# Antibody Fv design against biotin--protein ligase

The target is biotin--protein ligase from a Micrarchaeota archaeon, possibly a single domain of it.

Target sequence: MRAEEKVKGGKLVCIELLAEGSTVASVKITGDFFLHPEDAIDSLERSLMGVDLASGESEIAARLKKALGDSQLIGASPDDLARLFRKAVIG

Starting Fv, numbered sequentially along each chain: VH: EVQLQQSGPELVKPGASVKISCKASGYTFTKRYMNWVKQSPEKSLEWIGEMYPGLEVVTYNQNFKAKATLTVDQSSSTAYMQLKSLTSEDSAVYYCARLLISSSLPGVYSLDVWGTGTTVTVSS VL: DIQMTQSPASLSASVGATVTITCRTSENIDGRLAWYQQRQGKSPQLLVYAASNLADGVPSRFSGSGSGTQYSLKINSLQSEDVARYYCQHRDFSQATFGGGTQLEIK

Folding the sequences together gives this model.
């Protein structure tokens, strides 16, 4: 399952998901956004592990925002990533 | 039926604080963002912030970050907003409002159910 | 921040008329715009989401349209119950912006 789009400001953002049954088994988030510290990407990806594929966009956004914490994300947002998650699942 | 019942009107003095409640019923409180909106006497609307009750994640409008504090009591399905250091500019009607969920339209950020409103009057 | 210019600020029209309210944005918001109705002494109610989708229970005489930086709410066959204040709204992750509102009256 994969989705990508150019988000606000023209940055390309992509999410790739693998599922086991009805839950997320792996997540890869990539794109032209700035993320500091860069290892915060691991926290964002881990926050979605085991999540039900039917989870609503609001829950996904809240999980990502919590995992982001004080880390700096520019060129994408937790809402953008949540939208991409739903797009990847819907197909 | 989905309802957002807010606490009653408040008449307060400058410099005081007030805490407004918003009790949700008819849906799963912990699974939907709760938003807060100010309506001035001139009828302008301003977004204050949002809270995801199940994870207690809050986002504030920067203009309200020093004024408002959003909290929830998950067990009673109640959202709260505290306003501090009140001035006459804080006299307004305050609404809670629920974020729309669309299963078919990713990226929808509309307010589908609004609370009953709470009038705060700061005496001069 | 996104600037929202809603026009007109007020309008008056006869029952049965067609009216249009507009909302212009300072940048492309990609259809992420809602319209609300607020009757005197009541809470706002969602009319339109995602620029053109009617909320449940909204009469079909209401329609939303637009893209990019310009959006419209149209009311066909105006009814006396449509006397209200109307707001457009855009929201992204870190901000939400309402238009200044339009007061609609029946003449």
């Amino acid at each position: 399952m994969r989705a990508e789009e150019k988000v606000k400001g023209g940055k390309l953002v992509c999410i790739e998901l693998l599922a086991e049954g009805s839950t997320v088994a792996s997540v890869k988030i990539t794109g032209d956004f700035f993320l500091h510290p860069e290892d915060a990407i691991d926290s964002l990806e881990r926050s979605l592990m085991g999540v039900d594929l039917a989870s609503g966009e609001s829950e996904i956004a809240a999980r990502l925002k919590k995992a982001l914490g004080d880390s700096q994300l520019i060129g994408a947002s937790p809402d953008d990533l949540a939208r991409l998650f739903r797009k990847a699942v819907i197909g | 039926e989905v309802q957002l019942q807010q606490s009653g009107p408040e008449l307060v003095k400058p410099g005081a604080s007030v805490k407004i409640s918003c009790k949700a019923s008819g849906y799963t409180f912990t699974k939907r963002y709760m938003n807060w909106v100010k309506q001035s006497p001139e009828k302008s609307l301003e977004w204050i912030g949002e809270m995801y009750p199940g994870l207690e994640v809050v986002t504030y409008n920067q203009n309200f970050k020093a004024k408002a504090t959003l909290t929830v009591d998950q067990s009673s399905s109640t959202a709260y907003m505290q306003l501090k250091s009140l001035t006459s500019e804080d006299s307004a009607v305050y609404y809670c409002a629920r974020l729309l969920i669309s299963s078919s339209l990713p990226g929808v950020y509309s307010l589908d159910v609004w609370g009953t409103g709470t009038t705060v009057t700061v005496s001069s | 921040d996104i600037q929202m210019t809603q026009s007109p600020a007020s309008l008056s029209a006869s029952v049965g008329a067609t009216v249009t309210i507009t909302c212009r944005t300072s940048e492309n918001i990609d259809g992420r715009l809602a319209w609300y109705q607020q009757r005197q002494g009541k809470s706002p109610q969602l009319l339109v989401y995602a620029a053109s989708n009617l909320a449940d229970g909204v009469p079909s005489r209401f329609s939303g349209s637009g893209s990019g930086t310009q959006y419209s709410l149209k009311i066909n066959s105006l009814q006396s119950e449509d006397v209200a204040r109307y707001y457009c709204q855009h929201r992204d992750f870190s901000q939400a912006t309402f238009g200044g509102g339009t007061q609609l009256e029946i003449k």

All structures and outcomes described here are model predictions, not experimental results.

## 1. VH position 109

The first candidate swaps Y to S at position 109 in VH CDR-H3 of the starting design, which is the current lead. Y109 hydrogen bonds to target E57 and rests against target D79.

The swap is predicted to impair binding and is dropped. The model cannot place this Fv reliably. Serine keeps a hydroxyl, but probably lacks the reach and bulk that let tyrosine span these two target residues.

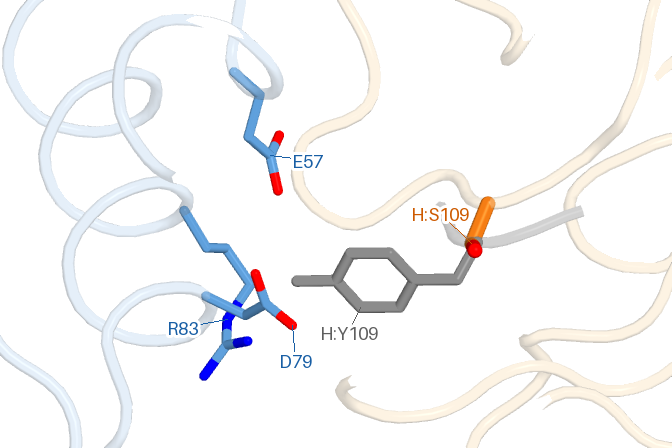
VH Y to S at position 109 near target E57, D79 and R83, with the old side chain in gray, the new one in orange and target residues in blue. Here and below, any dashes link polar atoms that lie close in one sampled model; only those that persist from model to model count as bonds in the text.

## 2. VH positions 55 and 59

Two VH swaps come together in CDR-H2: L to I at position 55 and T to S at position 59. L55 lies against target A62 and R63, while T59 only grazes target K65.

This candidate comes out far behind in the prediction, and the lead stands. No dependable binding pose emerges. L55 has the closer contact, making it the likelier cause, but this pair alone cannot separate the effects.

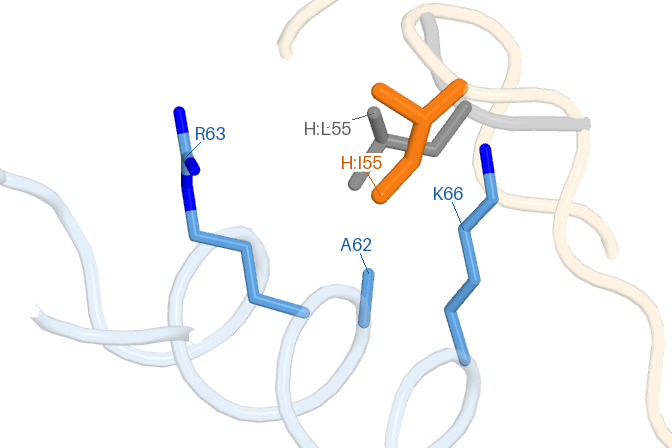
VH L to I at position 55, with target A62, R63 and K66.

## 3. VH position 110

The swap is S to A at position 110 in VH CDR-H3, where serine has no consistent contact with the target.

The calculation favors it, and this candidate becomes the current lead. A110 also stays off the target. Elsewhere, VH Y33 gains a hydrogen bond to target K65, and VH Y109 loses its bond to target E57. The benefit is presumably indirect, perhaps a change in how the loop settles.

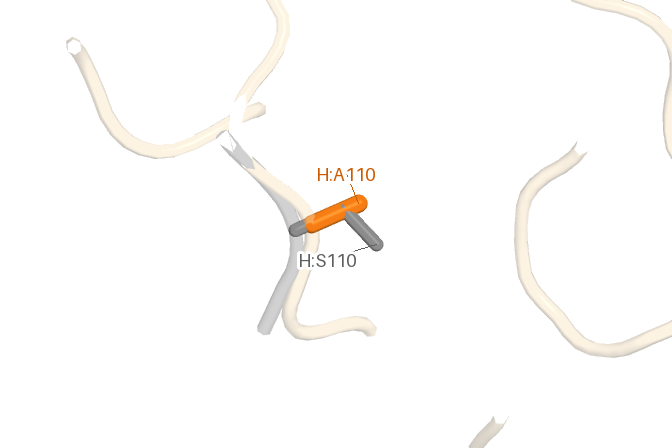
VH S to A at position 110, with no target residue near enough to draw.

## 4. VH position 104

Also in VH CDR-H3, this candidate swaps S to E at position 104. The serine makes no lasting target contact.

Predicted binding is essentially unchanged, so the swap is not kept. The glutamate finds no steady partner either, which suggests that its added charge has little to act on here.

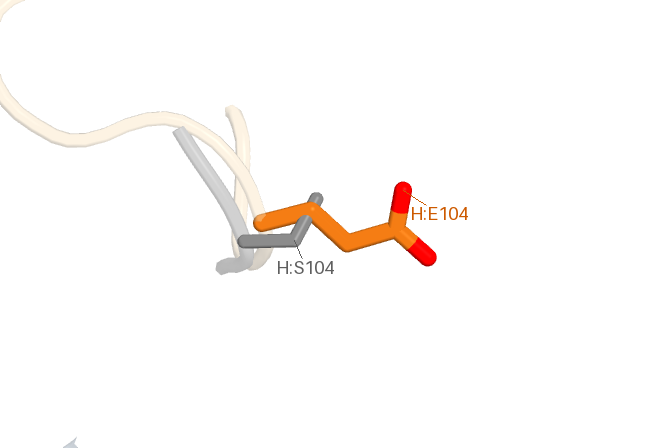
VH S to E at position 104, with no target residue in drawing range.

## 5. VH position 56

In VH CDR-H2, the swap is E to G at position 56. E56 sits between the contact residues L55 and V57 but does not steadily touch the target itself.

The calculation strongly disfavors this candidate, and it is discarded. Its position on the target becomes uncertain. No lost side-chain contact explains that, though glycine may loosen the backbone that holds both neighbors in place.

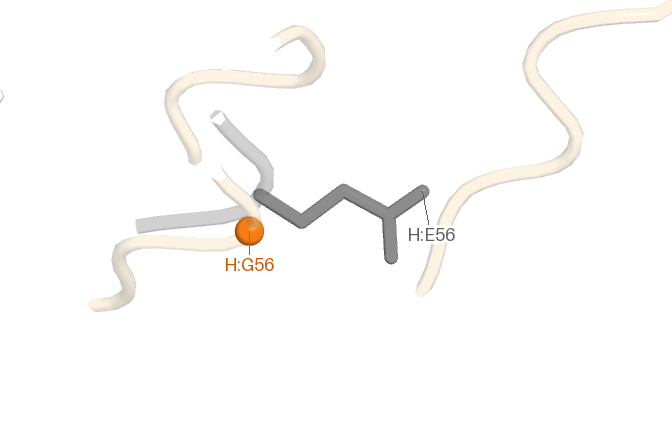
VH E to G at position 56, with no target residue close enough to show.

## 6. VH positions 50 and 99

This candidate combines two VH swaps, E to D at position 50 in CDR-H2 and L to D at position 99 in CDR-H3. In the current lead, E50 forms a salt bridge with target K65, and L99 brushes target S58.

The pair is predicted to weaken binding and is not carried forward. D50 only skims K65, and D99 has no steady target contact. VL R91 loses its salt bridge with target D79, while VL F93 gains packing there. Aspartate may be too short to reach K65 well, or the new charge at 99 may be poorly accommodated.

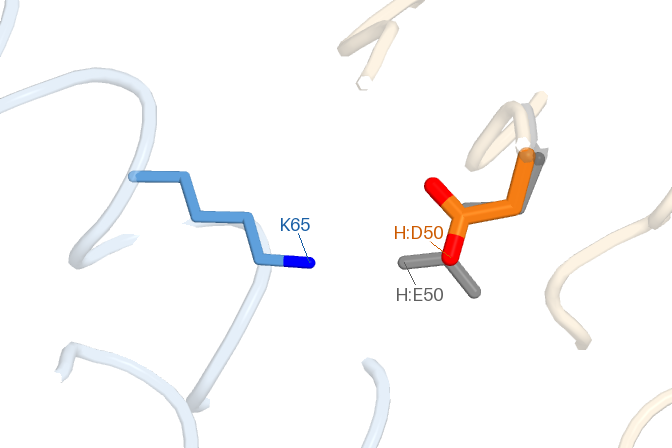
VH E to D at position 50, with target K65.

## 7. VH position 55

VH L to I at position 55 now appears on its own. The leucine packs against target A62 and R63.

Predicted binding is greatly impaired, and the lead stays as it is. As in candidate 2, the model finds no trustworthy pose, so this swap could account for that result without help from position 59. Isoleucine is just as hydrophobic but branches next to the backbone, which probably spoils either the fit against the target helix or the shape of the loop.

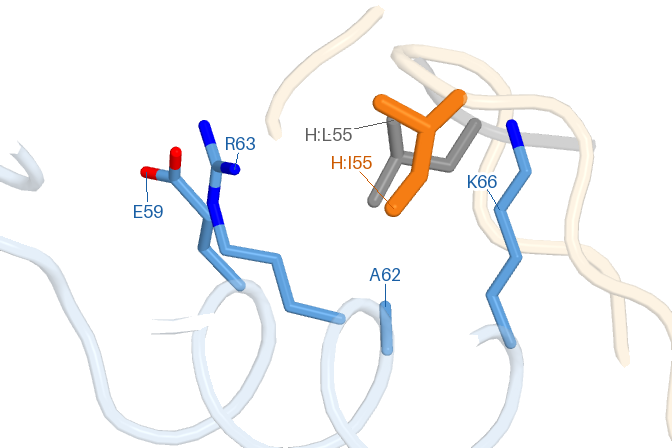
VH L to I at position 55, with target E59, A62, R63 and K66.

## 8. VL position 27

The swap is E to K at position 27 in VL CDR-L1. E27 forms a salt bridge with K8, in a target loop.

This candidate falls far behind in the prediction and is set aside. K27 has no stable target contact, and VL D30 takes over the pairing with K8. VH T59 gains a hydrogen bond to target K65, but VH Y33 and E50 lose their bonds to it, and VH P106 comes off target I90. Reversing the charge near K8 seems to shift the whole interface, and the substitute salt bridge does not compensate.

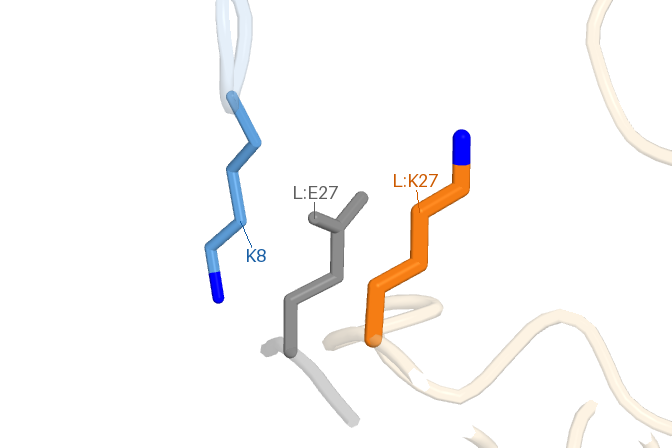
VL E to K at position 27, with target K8.

## 9. VL position 91

In VL CDR-L3, the swap is R to I at position 91. R91 makes a salt bridge with target D79, but also sits near the like charge of target K65.

The swap is predicted to weaken binding sharply and is dropped. The complex no longer has a well-defined pose. Pairing with D79 probably matters more than any repulsion from K65, and a hydrocarbon side chain cannot supply it.

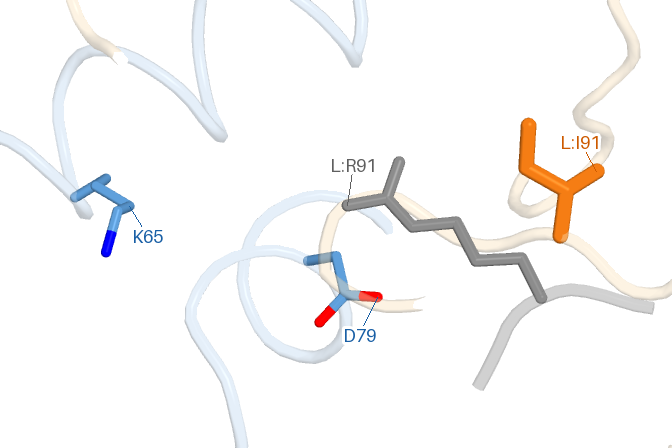
VL R to I at position 91, with target K65 and D79.

## 10. VL position 91

Here VL takes R to N at position 91, replacing the same arginine that pairs with target D79 near target K65.

The calculation disfavors this heavily too, leaving the lead in place. Again the model cannot settle on a pose. Asparagine is polar, but like isoleucine it is short and neutral, so the site appears to need arginine's charge, its reach or both.

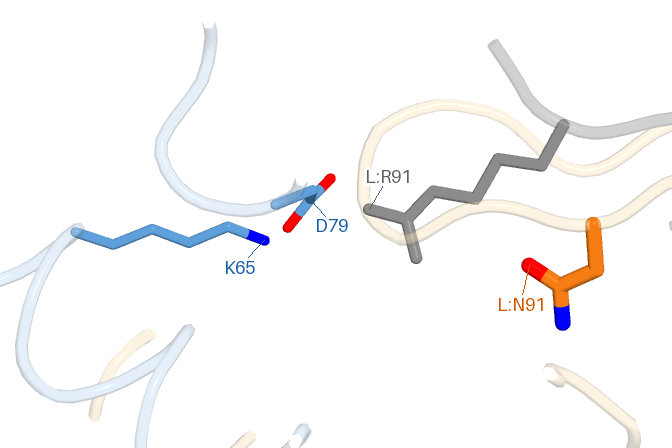
VL R to N at position 91, with target K65 and D79.

## 11. VH positions 32 and 100

Two VH swaps are made: R to Y at position 32 in CDR-H1 and L to F at position 100 in CDR-H3. Neither original residue holds a contact with the target.

Together they are predicted to improve binding, and both enter the current lead. The new rings also stay clear of the target. VH I101, however, now packs against target E57 and S58, while VH Y33 loses its hydrogen bond to target K65. The aromatics may support CDR-H3 in a position closer to the target, but neither can be credited alone.

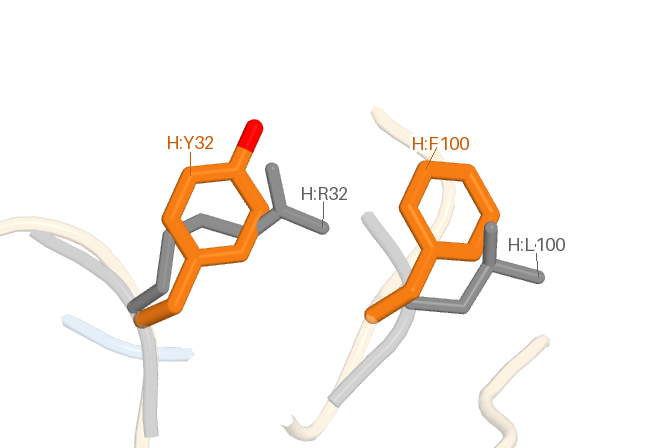
VH R to Y at position 32 and L to F at position 100, with no target residue near enough to draw.

## 12. VH positions 59 and 106

This candidate pairs VH T to D at position 59 with VH P to E at position 106. T59 lightly touches target K65. P106, in CDR-H3, rests on target R83, R86, K87 and I90 along one helix.

It comes out well behind, by a large predicted margin, and neither swap is kept. D59 gains a salt bridge with K65, but E106 retains packing only on K87. VH G107 loses its backbone hydrogen bond to target E57, and VL D92 loses its salt bridge with target K8. Although acid seems suited to this basic helix, proline's shape may matter more. The two effects are not separated here.

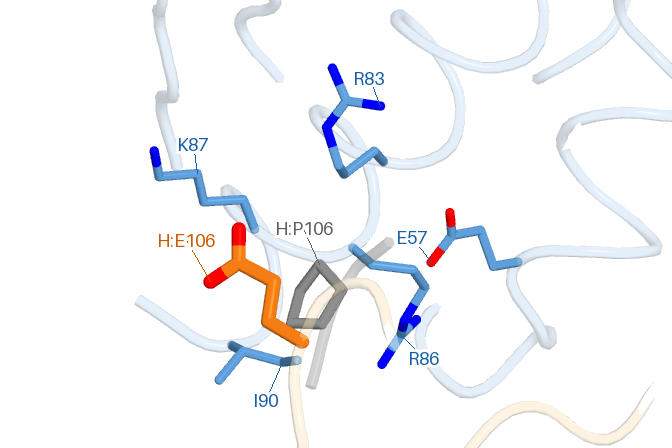
VH P to E at position 106, with target E57, R83, R86, K87 and I90.

## 13. VH position 106

The only swap is P to Q at position 106 in VH, replacing the ring that lies against target R83, R86, K87 and I90.

A large loss of binding is predicted, and the lead is unchanged. The Fv cannot be docked with confidence. With no second swap involved, this points to proline itself, which likely both stiffens the loop and offers a compact nonpolar surface. Neither glutamine nor glutamate does that.

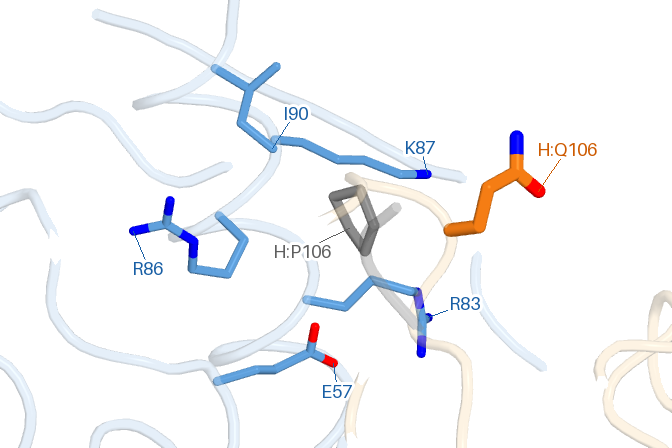
VH P to Q at position 106, laid onto the earlier design's pose, with target E57, R83, R86, K87 and I90.

## 14. VH position 57

In VH CDR-H2, the swap is V to L at position 57. The valine nestles against target A62, K65 and K66.

This candidate is strongly disfavored by the calculation and goes no further. L57 still meets A62 and K65 but loses K66, while VH T59 gains a hydrogen bond to K65. The longer side chain probably fits this stretch of helix less snugly, although the contact changes are modest for so large an effect.

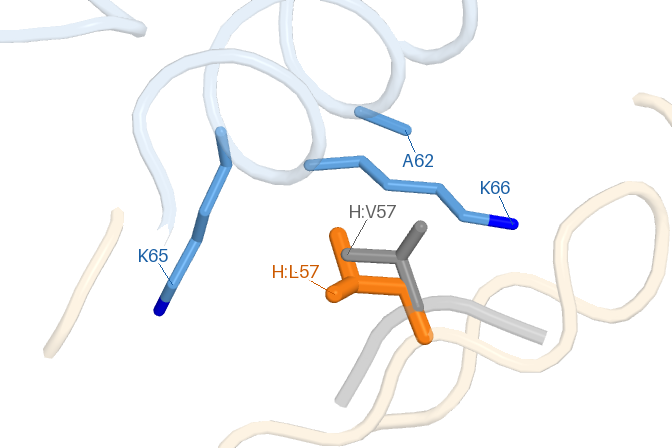
VH V to L at position 57, with target A62, K65 and K66.

## 15. VH positions 59 and 106

The VH swaps are T to K at position 59 and P to Y at position 106. T59 is at the edge of contact with target K65, and P106 lies on target R83, R86, K87 and I90.

The prediction puts this candidate far behind, so both swaps are dropped. No reliable pose is found. Lysine could repel K65, and tyrosine, like the other replacements at 106, lacks proline's backbone constraint. Either could be responsible.

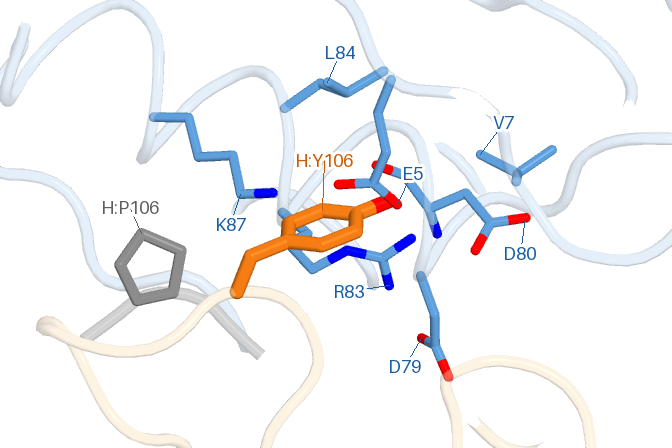
VH P to Y at position 106, laid onto the earlier design's pose, with target residues including D79, D80, R83, L84 and K87.

## 16. VH position 58 and VL position 93

This candidate carries VH V to T at position 58 and VL F to Y at position 93. VH V58 grazes target K65, and VL F93, in CDR-L3, packs against target K65, S77 and P78.

It comes out about level in the prediction and does not replace the lead. T58 remains a marginal contact, while Y93 keeps S77 and P78 but leaves K65. Both swaps roughly preserve shape, which probably explains why the pair is tolerated.

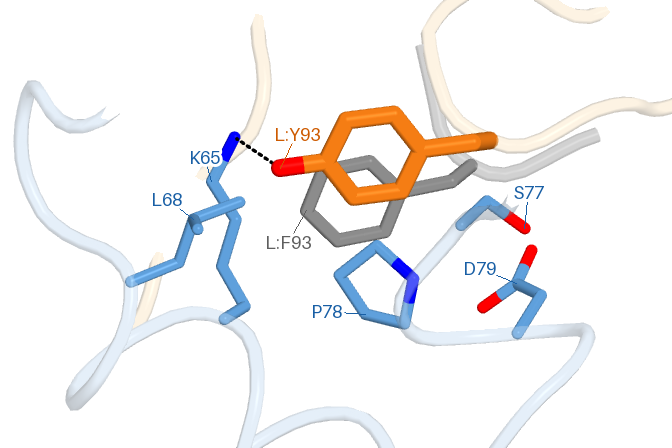
VL F to Y at position 93, with target K65, L68, S77, P78 and D79.

## 17. VL positions 92 and 93

Adjacent VL residues change: D to Y at position 92 and F to R at position 93. D92 forms a salt bridge with target K8, and F93 rests on target K65, S77 and P78.

The pair is predicted to impair binding and is not kept. Y92 hydrogen bonds to the K8 backbone, and R93 packs on S77 and forms a salt bridge with target D80. VL S94 gains hydrogen bonding to target D79, and VH Y109 regains its bond to target E57. These polar gains apparently do not offset losing the acid at 92, the ring at 93 or both.

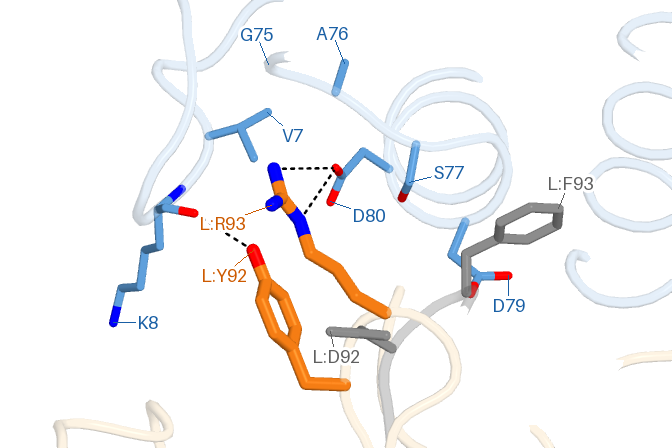
VL D to Y at position 92 and F to R at position 93, with target residues including K8, S77, D79 and D80.

## 18. VH position 101

In VH CDR-H3, the swap is I to D at position 101. In the current lead, I101 packs against target E57 and S58.

The swap is predicted to strengthen binding, and this candidate becomes the current lead. D101 still packs on E57, and it hydrogen bonds to the E57 backbone and to S58. VH Y109 now packs on and hydrogen bonds to E57, and VH T59 bonds to target K65. An acid beside a glutamate might seem unpromising, but these residues begin a helix, where exposed backbone NH groups suit a short carboxylate. D101 probably acts as a helix cap.

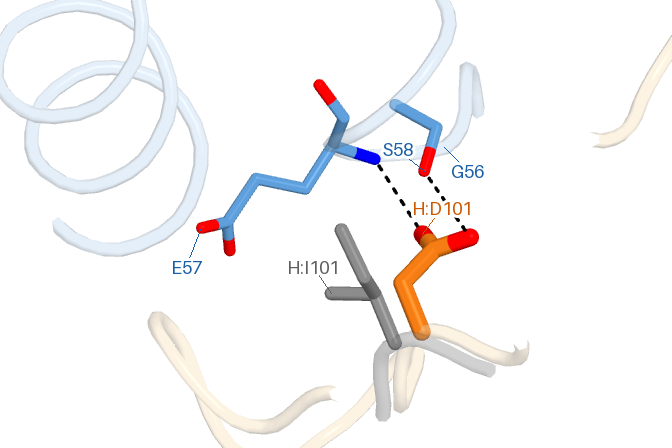
VH I to D at position 101, with target G56, E57 and S58.

## Final design

Candidate 18 is the best design overall, coming out far ahead of the start in the prediction, with a confidently modelled interface. It carries four VH swaps: R to Y at position 32, L to F at position 100, I to D at position 101 and S to A at position 110. VL is unchanged.

Final sequence: VH: EVQLQQSGPELVKPGASVKISCKASGYTFTKYYMNWVKQSPEKSLEWIGEMYPGLEVVTYNQNFKAKATLTVDQSSSTAYMQLKSLTSEDSAVYYCARLFDSSSLPGVYALDVWGTGTTVTVSS VL: DIQMTQSPASLSASVGATVTITCRTSENIDGRLAWYQQRQGKSPQLLVYAASNLADGVPSRFSGSGSGTQYSLKINSLQSEDVARYYCQHRDFSQATFGGGTQLEIK

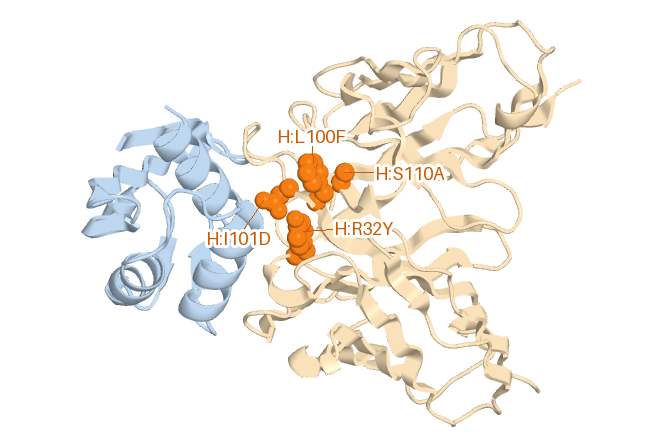
The whole final complex, with the target in pale blue, the Fv in pale orange and side chains that differ from the start as orange spheres.

## What the target wants from a binder

Along the target helix from E57 to K66, the predictions favor closely fitted side chains. VH Y33 and Y52 lay aromatic rings on S58 and A62, VH K31 pairs with E59, and VH L55 and V57 supply specific hydrophobic shapes. At the start of that helix, they favor a short hydrogen-bond acceptor, VH D101, supported by the VH G107 backbone and the long aromatic side chain of VH Y109.

Against target R86, K87 and I90, the calculation prefers the compact, rigid VH P106. On the VL side, it favors an acid at 27 for target K8 and arginine at 91 for target D79, while an aromatic at 93 appears to suit the loop around target S77.

The predictions argue against reshaping VH 55 or 57, replacing VH P106, shrinking VH Y109, reversing the charge at VL 27 or putting a short neutral residue at VL 91. New salt bridges do not rescue candidates that lose established contacts. Residues off the interface deserve attention as well: the swaps at VH 110 and jointly at VH 32 and 100 are favored, whereas glycine at VH 56 is strongly disfavored.